The target is a MerR family transcriptional regulator from Priestia.

Target sequence: MEDKTAMNTYLKVEDVANLLEVTPSTISKYYLLFEKNNYRFKRSNKGSLMFSDNDVELFRKLIELKNSPGLTVKKAVVQLLGENIANTTQAIKKVEEELREKFLQLEQGINELGQEMNERFKLINQQVERIAGLTSKIENSTTNSLEDREALIERFEKGTLTADDVLYIMDNLENGERLDLLSKLYDLHYNFNPNHSNVSEIEWED

Starting binder sequence: SPPPTPEQLAEDERILDEGDAYLRLALRRFAANPSGDPRADTSAAFEYISRRQPGYYGAKQRFRRRRQ

Modelled complex:
Amino acid sequence: MEDKTAMNTYLKVEDVANLLEVTPSTISKYYLLFEKNNYRFKRSNKGSLMFSDNDVELFRKLIELKNSPGLTVKKAVVQLLGENIANTTQAIKKVEEELREKFLQLEQGINELGQEMNERFKLINQQVERIAGLTSKIENSTTNSLEDREALIERFEKGTLTADDVLYIMDNLENGERLDLLSKLYDLHYNFNPNHSNVSEIEWED
Amino acid sequence: SPPPTPEQLAEDERILDEGDAYLRLALRRFAANPSGDPRADTSAAFEYISRRQPGYYGAKQRFRRRRQ
């Protein structure tokens, strides 16, 4: 009973011929055809052919294909060797196509995200422009915006405007309105602390 | 007086951006650790800006005049 772990066993031409029930000259013709088609068989240090189990199976498949109608031995050799190369080449090509498709999908996804972000920025800018227009109408019609600004200024004067309140102003007002209100608070700060004239003489700490 | 050059406008914008960044930094520090006196906190933040970006107030005043 043959031990599957003895894969290092190598056969001579005569052994392969006996195993496959063909003449040694038939095996000799076949191995020359395989070598002519760039297949290499292992050789001993003395130059003697050494056929592995995989080589024997290759010969077995050749014999089976040779018995097929319309296929010459030479075409069968080319087909057997071409199938191995073609399978490997096709597998690599399939992986390359899959990677290429995934990169294209990723690129498309990035572009779509960028387009969606641009649309959101356009909507935000339209809302900012609408608020600016409403702010102008409120300035012309009087009262509610002025009262909110006056309330914030009054809270600063009373000492109840917190750092969080000023951060809210900075984060939630339009650039022009933010700068106007901060400038007014800054003016009030200078009115409370007239010593700001000495700021240029103060050394900066790291 | 002559209109501001593009270089002056760009410099004022840089000063305002840097000053706003320093102001946010100071306000976040006081918001995280309030002194118990909100005016002292906000005044200290404005004072910090005056030290870190001395041109901040002037740039704000030039911006306000250009809008009027």

All structures and binding outcomes described here are computed predictions, not measurements.

## Variant 1: F46Y+R52K

F46Y+R52K has lower predicted affinity than the starting design, which remains the reference. In binder helix 2, F46 lies against target F156, L185, Y186 and H189, whereas R52 has no stable partner. An added hydroxyl may suit this largely nonpolar site poorly, but the variant cannot be placed reliably on the target, and neither substitution is tested alone.

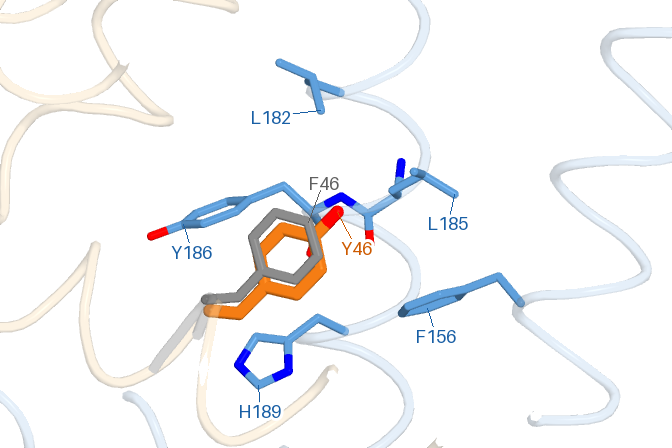
F46Y overlaid on the reference pose, with the old side chain gray, the new one orange, and target F156, L182, L185, Y186 and H189 blue. These views use one predicted model apiece and draw its polar contacts as dashes; the text follows the consensus of the predictions, so the two can differ.

## Variant 2: K60L

The predicted effect of K60L on binding is strongly favorable, and this variant becomes the reference. In binder helix 3, lysine only grazes target L179, L182 and S183, while leucine packs against all three and Y186. Replacing a charge with a hydrocarbon side chain probably suits this leucine-rich patch. The binder also repositions, bringing its L16 onto target L179 and its L23 onto target L182.

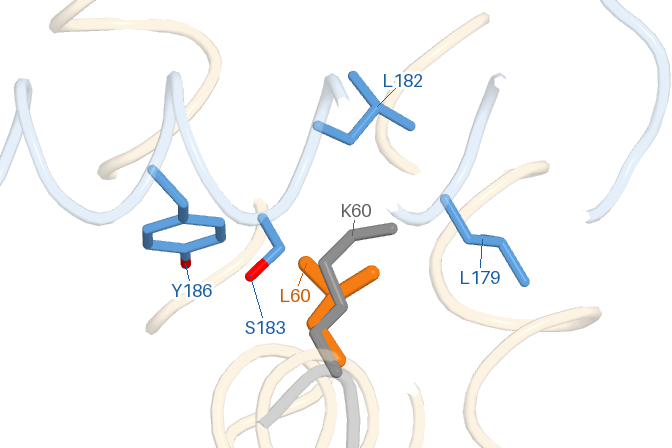
K60L with target L179, L182, S183 and Y186.

## Variant 3: R39W

R39W is expected to make the binder far inferior to the reference and is not kept. In binder helix 2, R39 hydrogen-bonds to the backbone of target E157 and contacts G159 and F192. Tryptophan lies against target L188, H189 and F192, and this packing apparently cannot replace the backbone bond. Binder F46 also loses target F156.

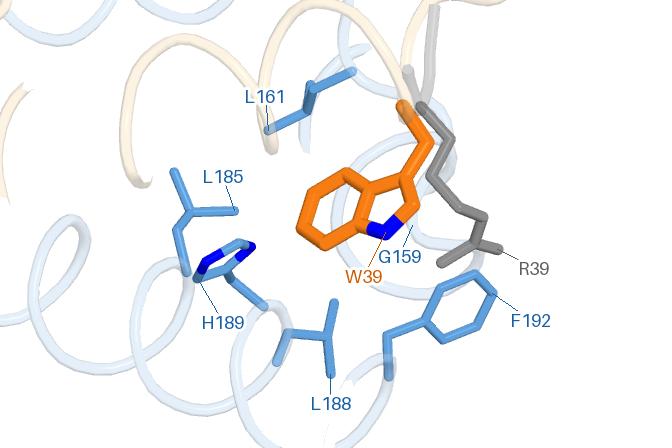
R39W with target G159, L188, H189 and F192.

## Variant 4: Q8N

The Q8N variant keeps about the same predicted affinity, so the reference stands. Q8, in binder helix 1, has no persistent target contact. The shorter asparagine touches target W204, with no evident benefit.

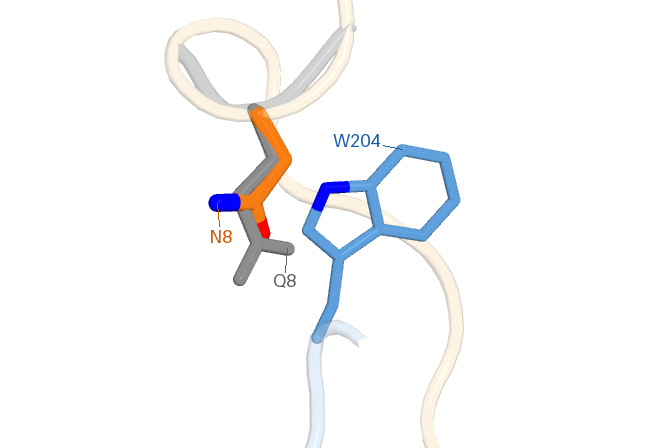
Q8N with target W204.

## Variant 5: T42V+Q61R

With T42V+Q61R, the binder is predicted to hold the target more tightly, and both substitutions enter the reference. In helix 2, valine retains threonine's contacts with target F156 and T162 and adds V166, plausibly because a methyl suits this nonpolar site better than a hydroxyl. In helix 3, position 61 trades hydrogen bonds to target S183 and D187 for packing against W204. The two contributions cannot be separated.

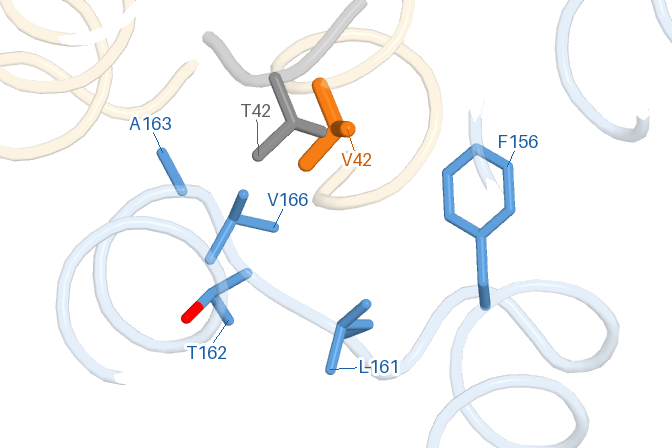
T42V with target F156, T162 and V166.

## Variant 6: L27E

Computed affinity for L27E is lower than for the reference, and leucine is retained. Both side chains extend from binder helix 1 to target A163, V166 and L167. With these partners unchanged, the likely cost is placing a carboxylate against a hydrophobic surface.

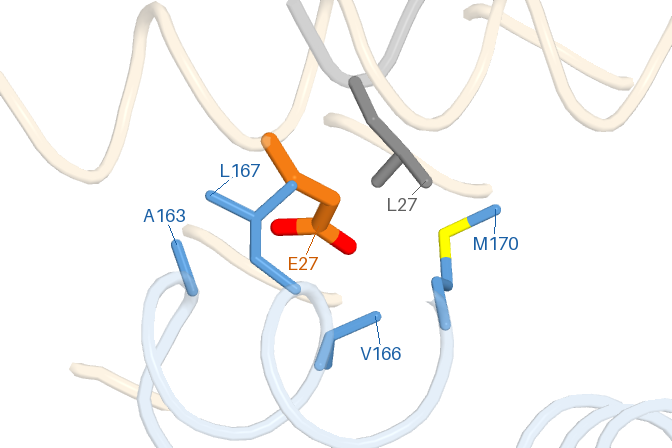
L27E with target A163, V166, L167 and M170.

## Variant 7: E47Q+R62K

E47Q+R62K has essentially no effect on predicted binding and is not adopted. In binder helix 2, E47 hydrogen-bonds to target H189 and H196; glutamine instead bonds to the H196 backbone and rests against H196 and V199. In helix 3, R62K removes only a marginal contact with target D206. A negative charge at position 47 thus appears dispensable.

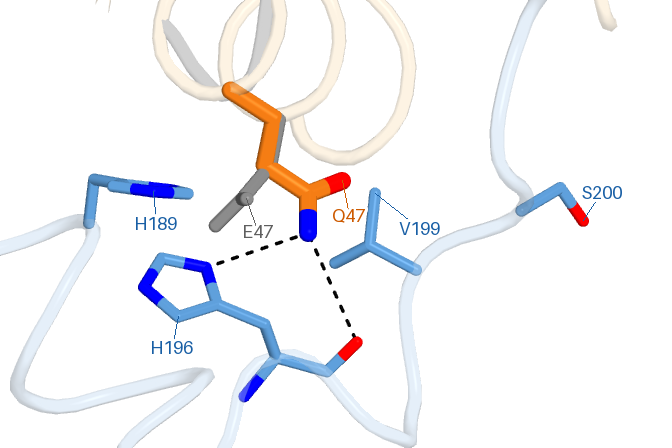
E47Q with target H189, H196 and V199.

## Variant 8: L27E+R39W

L27E+R39W leaves the binder far inferior to the reference in modelled binding, and the pair is discarded. The binder moves: position 27 leaves target A163, V166 and L167 for G159, and position 39 leaves target F156, E157 and F192 for R149. Each substitution is also unfavorable alone, consistent with the loss of two separate anchors.

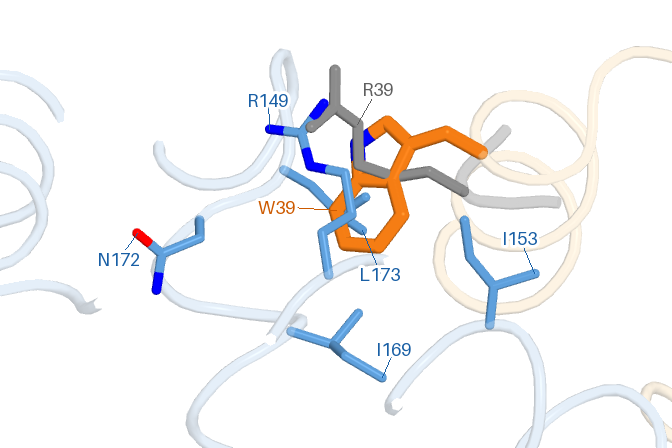
R39W in the double variant, with target R149, I153, I169, N172 and L173.

## Variant 9: P34Y

The P34Y variant loses predicted affinity and is set aside. Neither residue at this binder loop position contacts the target steadily, so direct contacts do not explain the result. Proline's rigidity may help position the following helix, where R39 loses its packing against target F156 and S43 against target H189.

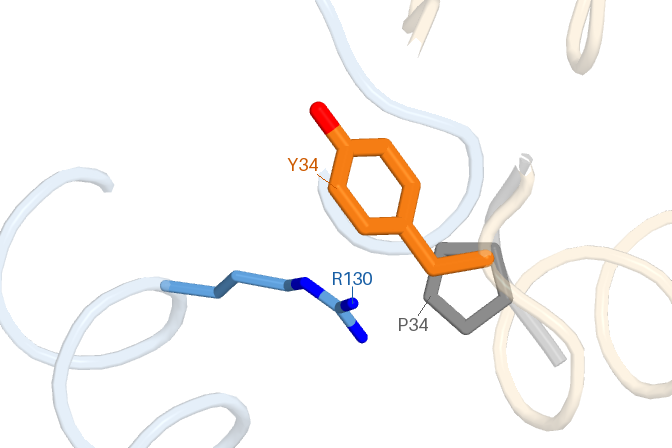
P34Y with target R130.

## Variant 10: V42L+F46Y

With V42L+F46Y, the binder's predicted grip on the target is much weaker, and neither substitution is kept. The larger leucine at position 42 retains target F156 and V166 but exchanges T162 for L161. One helical turn away, tyrosine at position 46 retains target Y186 and H189 but loses L185 and a backbone hydrogen bond with Y186. Added bulk and polarity may disturb this shared packing site, although each substitution's share is unresolved.

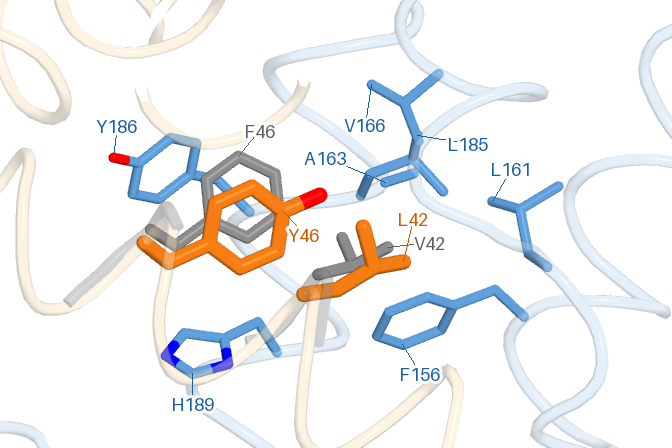
V42L+F46Y with target F156, L161, V166, L185, Y186 and H189.

## Variant 11: R24K+R67T

R24K+R67T has a computed affinity similar to that of the reference, which is unchanged. In binder helix 1, lysine preserves the salt bridge to target D171 and adds one to E129, but loses the hydrogen bond to the M170 backbone. In helix 3, threonine gives up arginine's interactions with target E174 and G176. These changes may be minor or may offset each other.

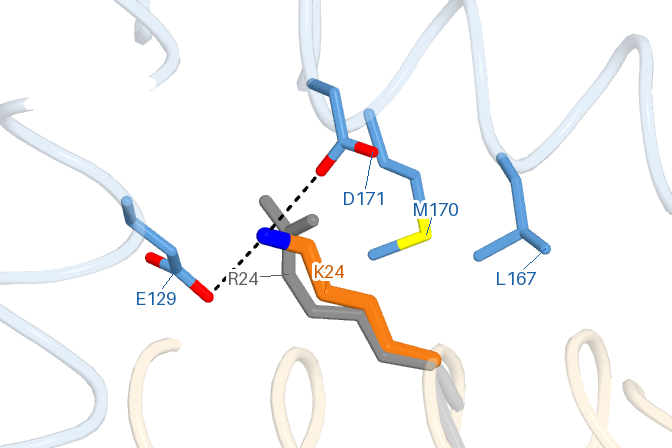
R24K with target E129, L167, M170 and D171.

## Variant 12: E11R+I49T

E11R+I49T has a favorable predicted effect on binding, and both substitutions join the reference. Their own contacts do not explain why: position 11 in helix 1 has no stable partner before or after, and position 49 in helix 2 only brushes target Y186 in either form. The benefit may be indirect, since binder F46, E47 and R62 gain packing against target F156, H196 and W204, respectively.

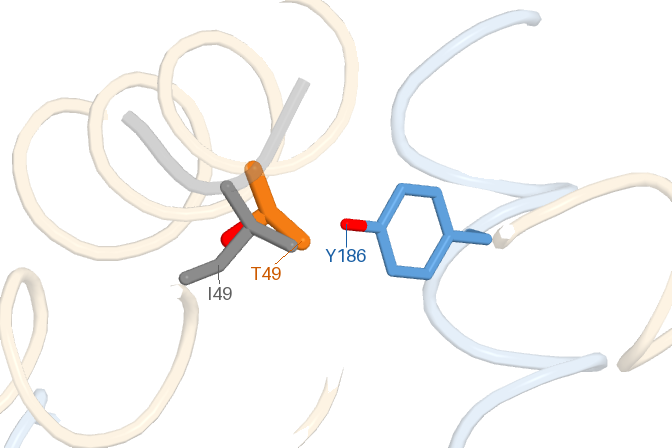
I49T with target Y186.

## Variant 13: Y57F+F63R

Y57F+F63R is predicted to bind less well than the reference and is not carried forward. In binder helix 3, Y57 contacts target Y186, D187, Y190 and V199 and hydrogen-bonds to D187; phenylalanine, lacking the hydroxyl, keeps only Y186. F63R loses target G176 and puts a charged side chain beside hydrophobic L179. The binder also shifts, and either substitution could account for the decline.

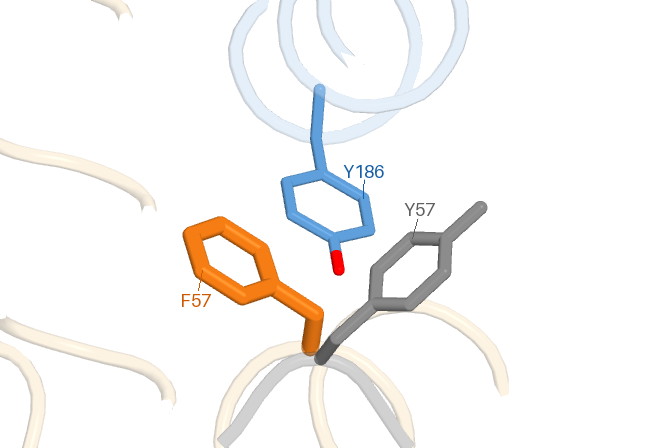
Y57F with target Y186.

## Variant 14: R24H+F63L

The R24H+F63L variant roughly maintains its modelled affinity, leaving the reference in place. Histidine at binder position 24 replaces the salt bridge to target D171 with a hydrogen bond and contacts L167 instead of M170. Leucine at position 63 loses target G176 and only skims L179. Close aromatic packing at position 63 therefore seems nonessential.

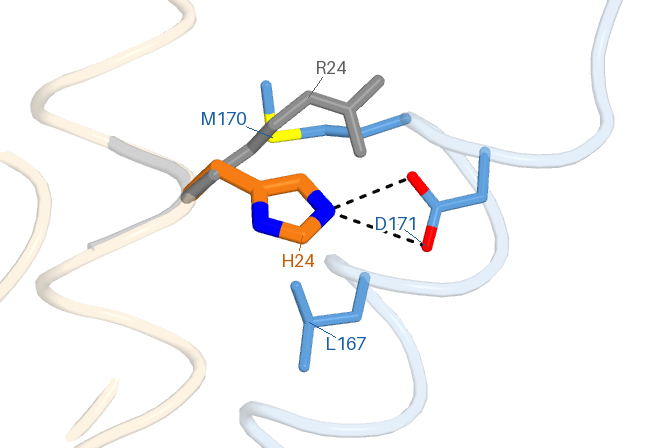
R24H with target L167, M170 and D171.

## Variant 15: S1N+V42Y

With S1N+V42Y, the binder is expected to hold the target far less tightly, and the pair is dropped. At the binder's N terminus, S1N removes only a glancing contact with target D206. Tyrosine at position 42 loses target F156, T162 and V166 and touches only L161. A ring too large for the valine site is the likelier cause, though it is not tested alone.

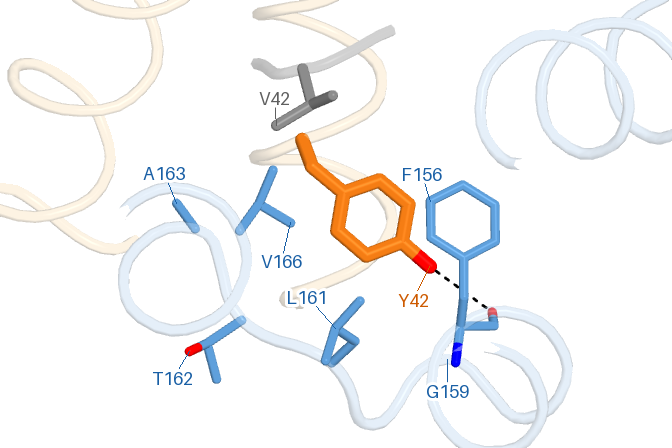
V42Y with target F156, L161, T162 and V166.

## Variant 16: L23G+G58Y

Predicted affinity for L23G+G58Y is similar to that of the reference, which is retained. Glycine in binder helix 1 removes leucine's packing against target M170 and L182. In helix 3, tyrosine reaches target S200, whereas G58 scarcely meets I202. Either L23 contributes little or the new contact compensates for its loss.

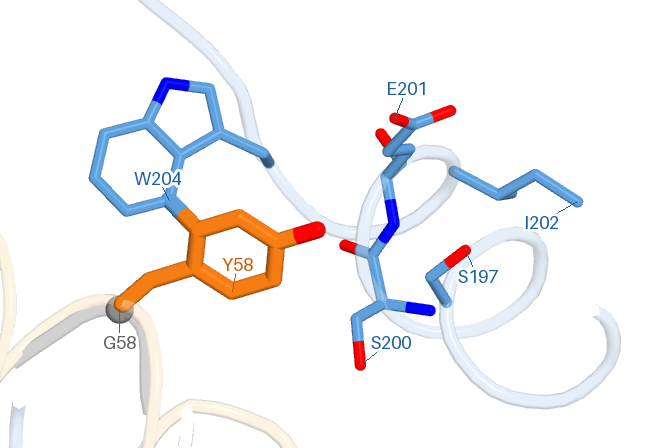
G58Y with target S200, I202 and W204.

## Final design and target preferences

The best design is variant 12, which carries E11R+T42V+I49T+K60L+Q61R relative to the start. It is predicted to bind far better than the starting design, and its interface is modelled with confidence.

Final binder sequence: SPPPTPEQLARDERILDEGDAYLRLALRRFAANPSGDPRADVSAAFEYTSRRQPGYYGALRRFRRRRQ

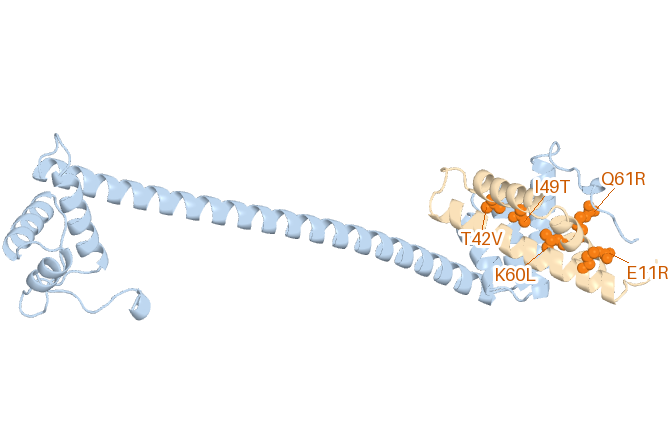
The final complex, with the target pale blue, the binder pale orange and side chains that differ from the start as orange spheres.

The predictions favor nonpolar side chains of suitable size against the target's hydrophobic helical surfaces. The clearest cases are binder L60, against target L179, L182 and Y186, and binder L27, against target A163, V166 and L167. Paired substitutions also point to a compact valine at position 42, beside target F156 and V166, and phenylalanine at position 46, beside target L185 and Y186. R11, T49 and R61 belong to favorable pairs, but their individual value is unknown.

Around this core, the favored polar contacts are binder R39 to the target E157 backbone and, less certainly, binder Y57 to target D187. Binder positions 24 and 47 appear to accept other polar residues that still reach target D171 and H196, respectively. The predictions disfavor lysine at binder position 60, glutamate at 27, tryptophan at 39 and tyrosine in place of the loop proline at 34, and probably also larger residues at 42 and an added hydroxyl at 46.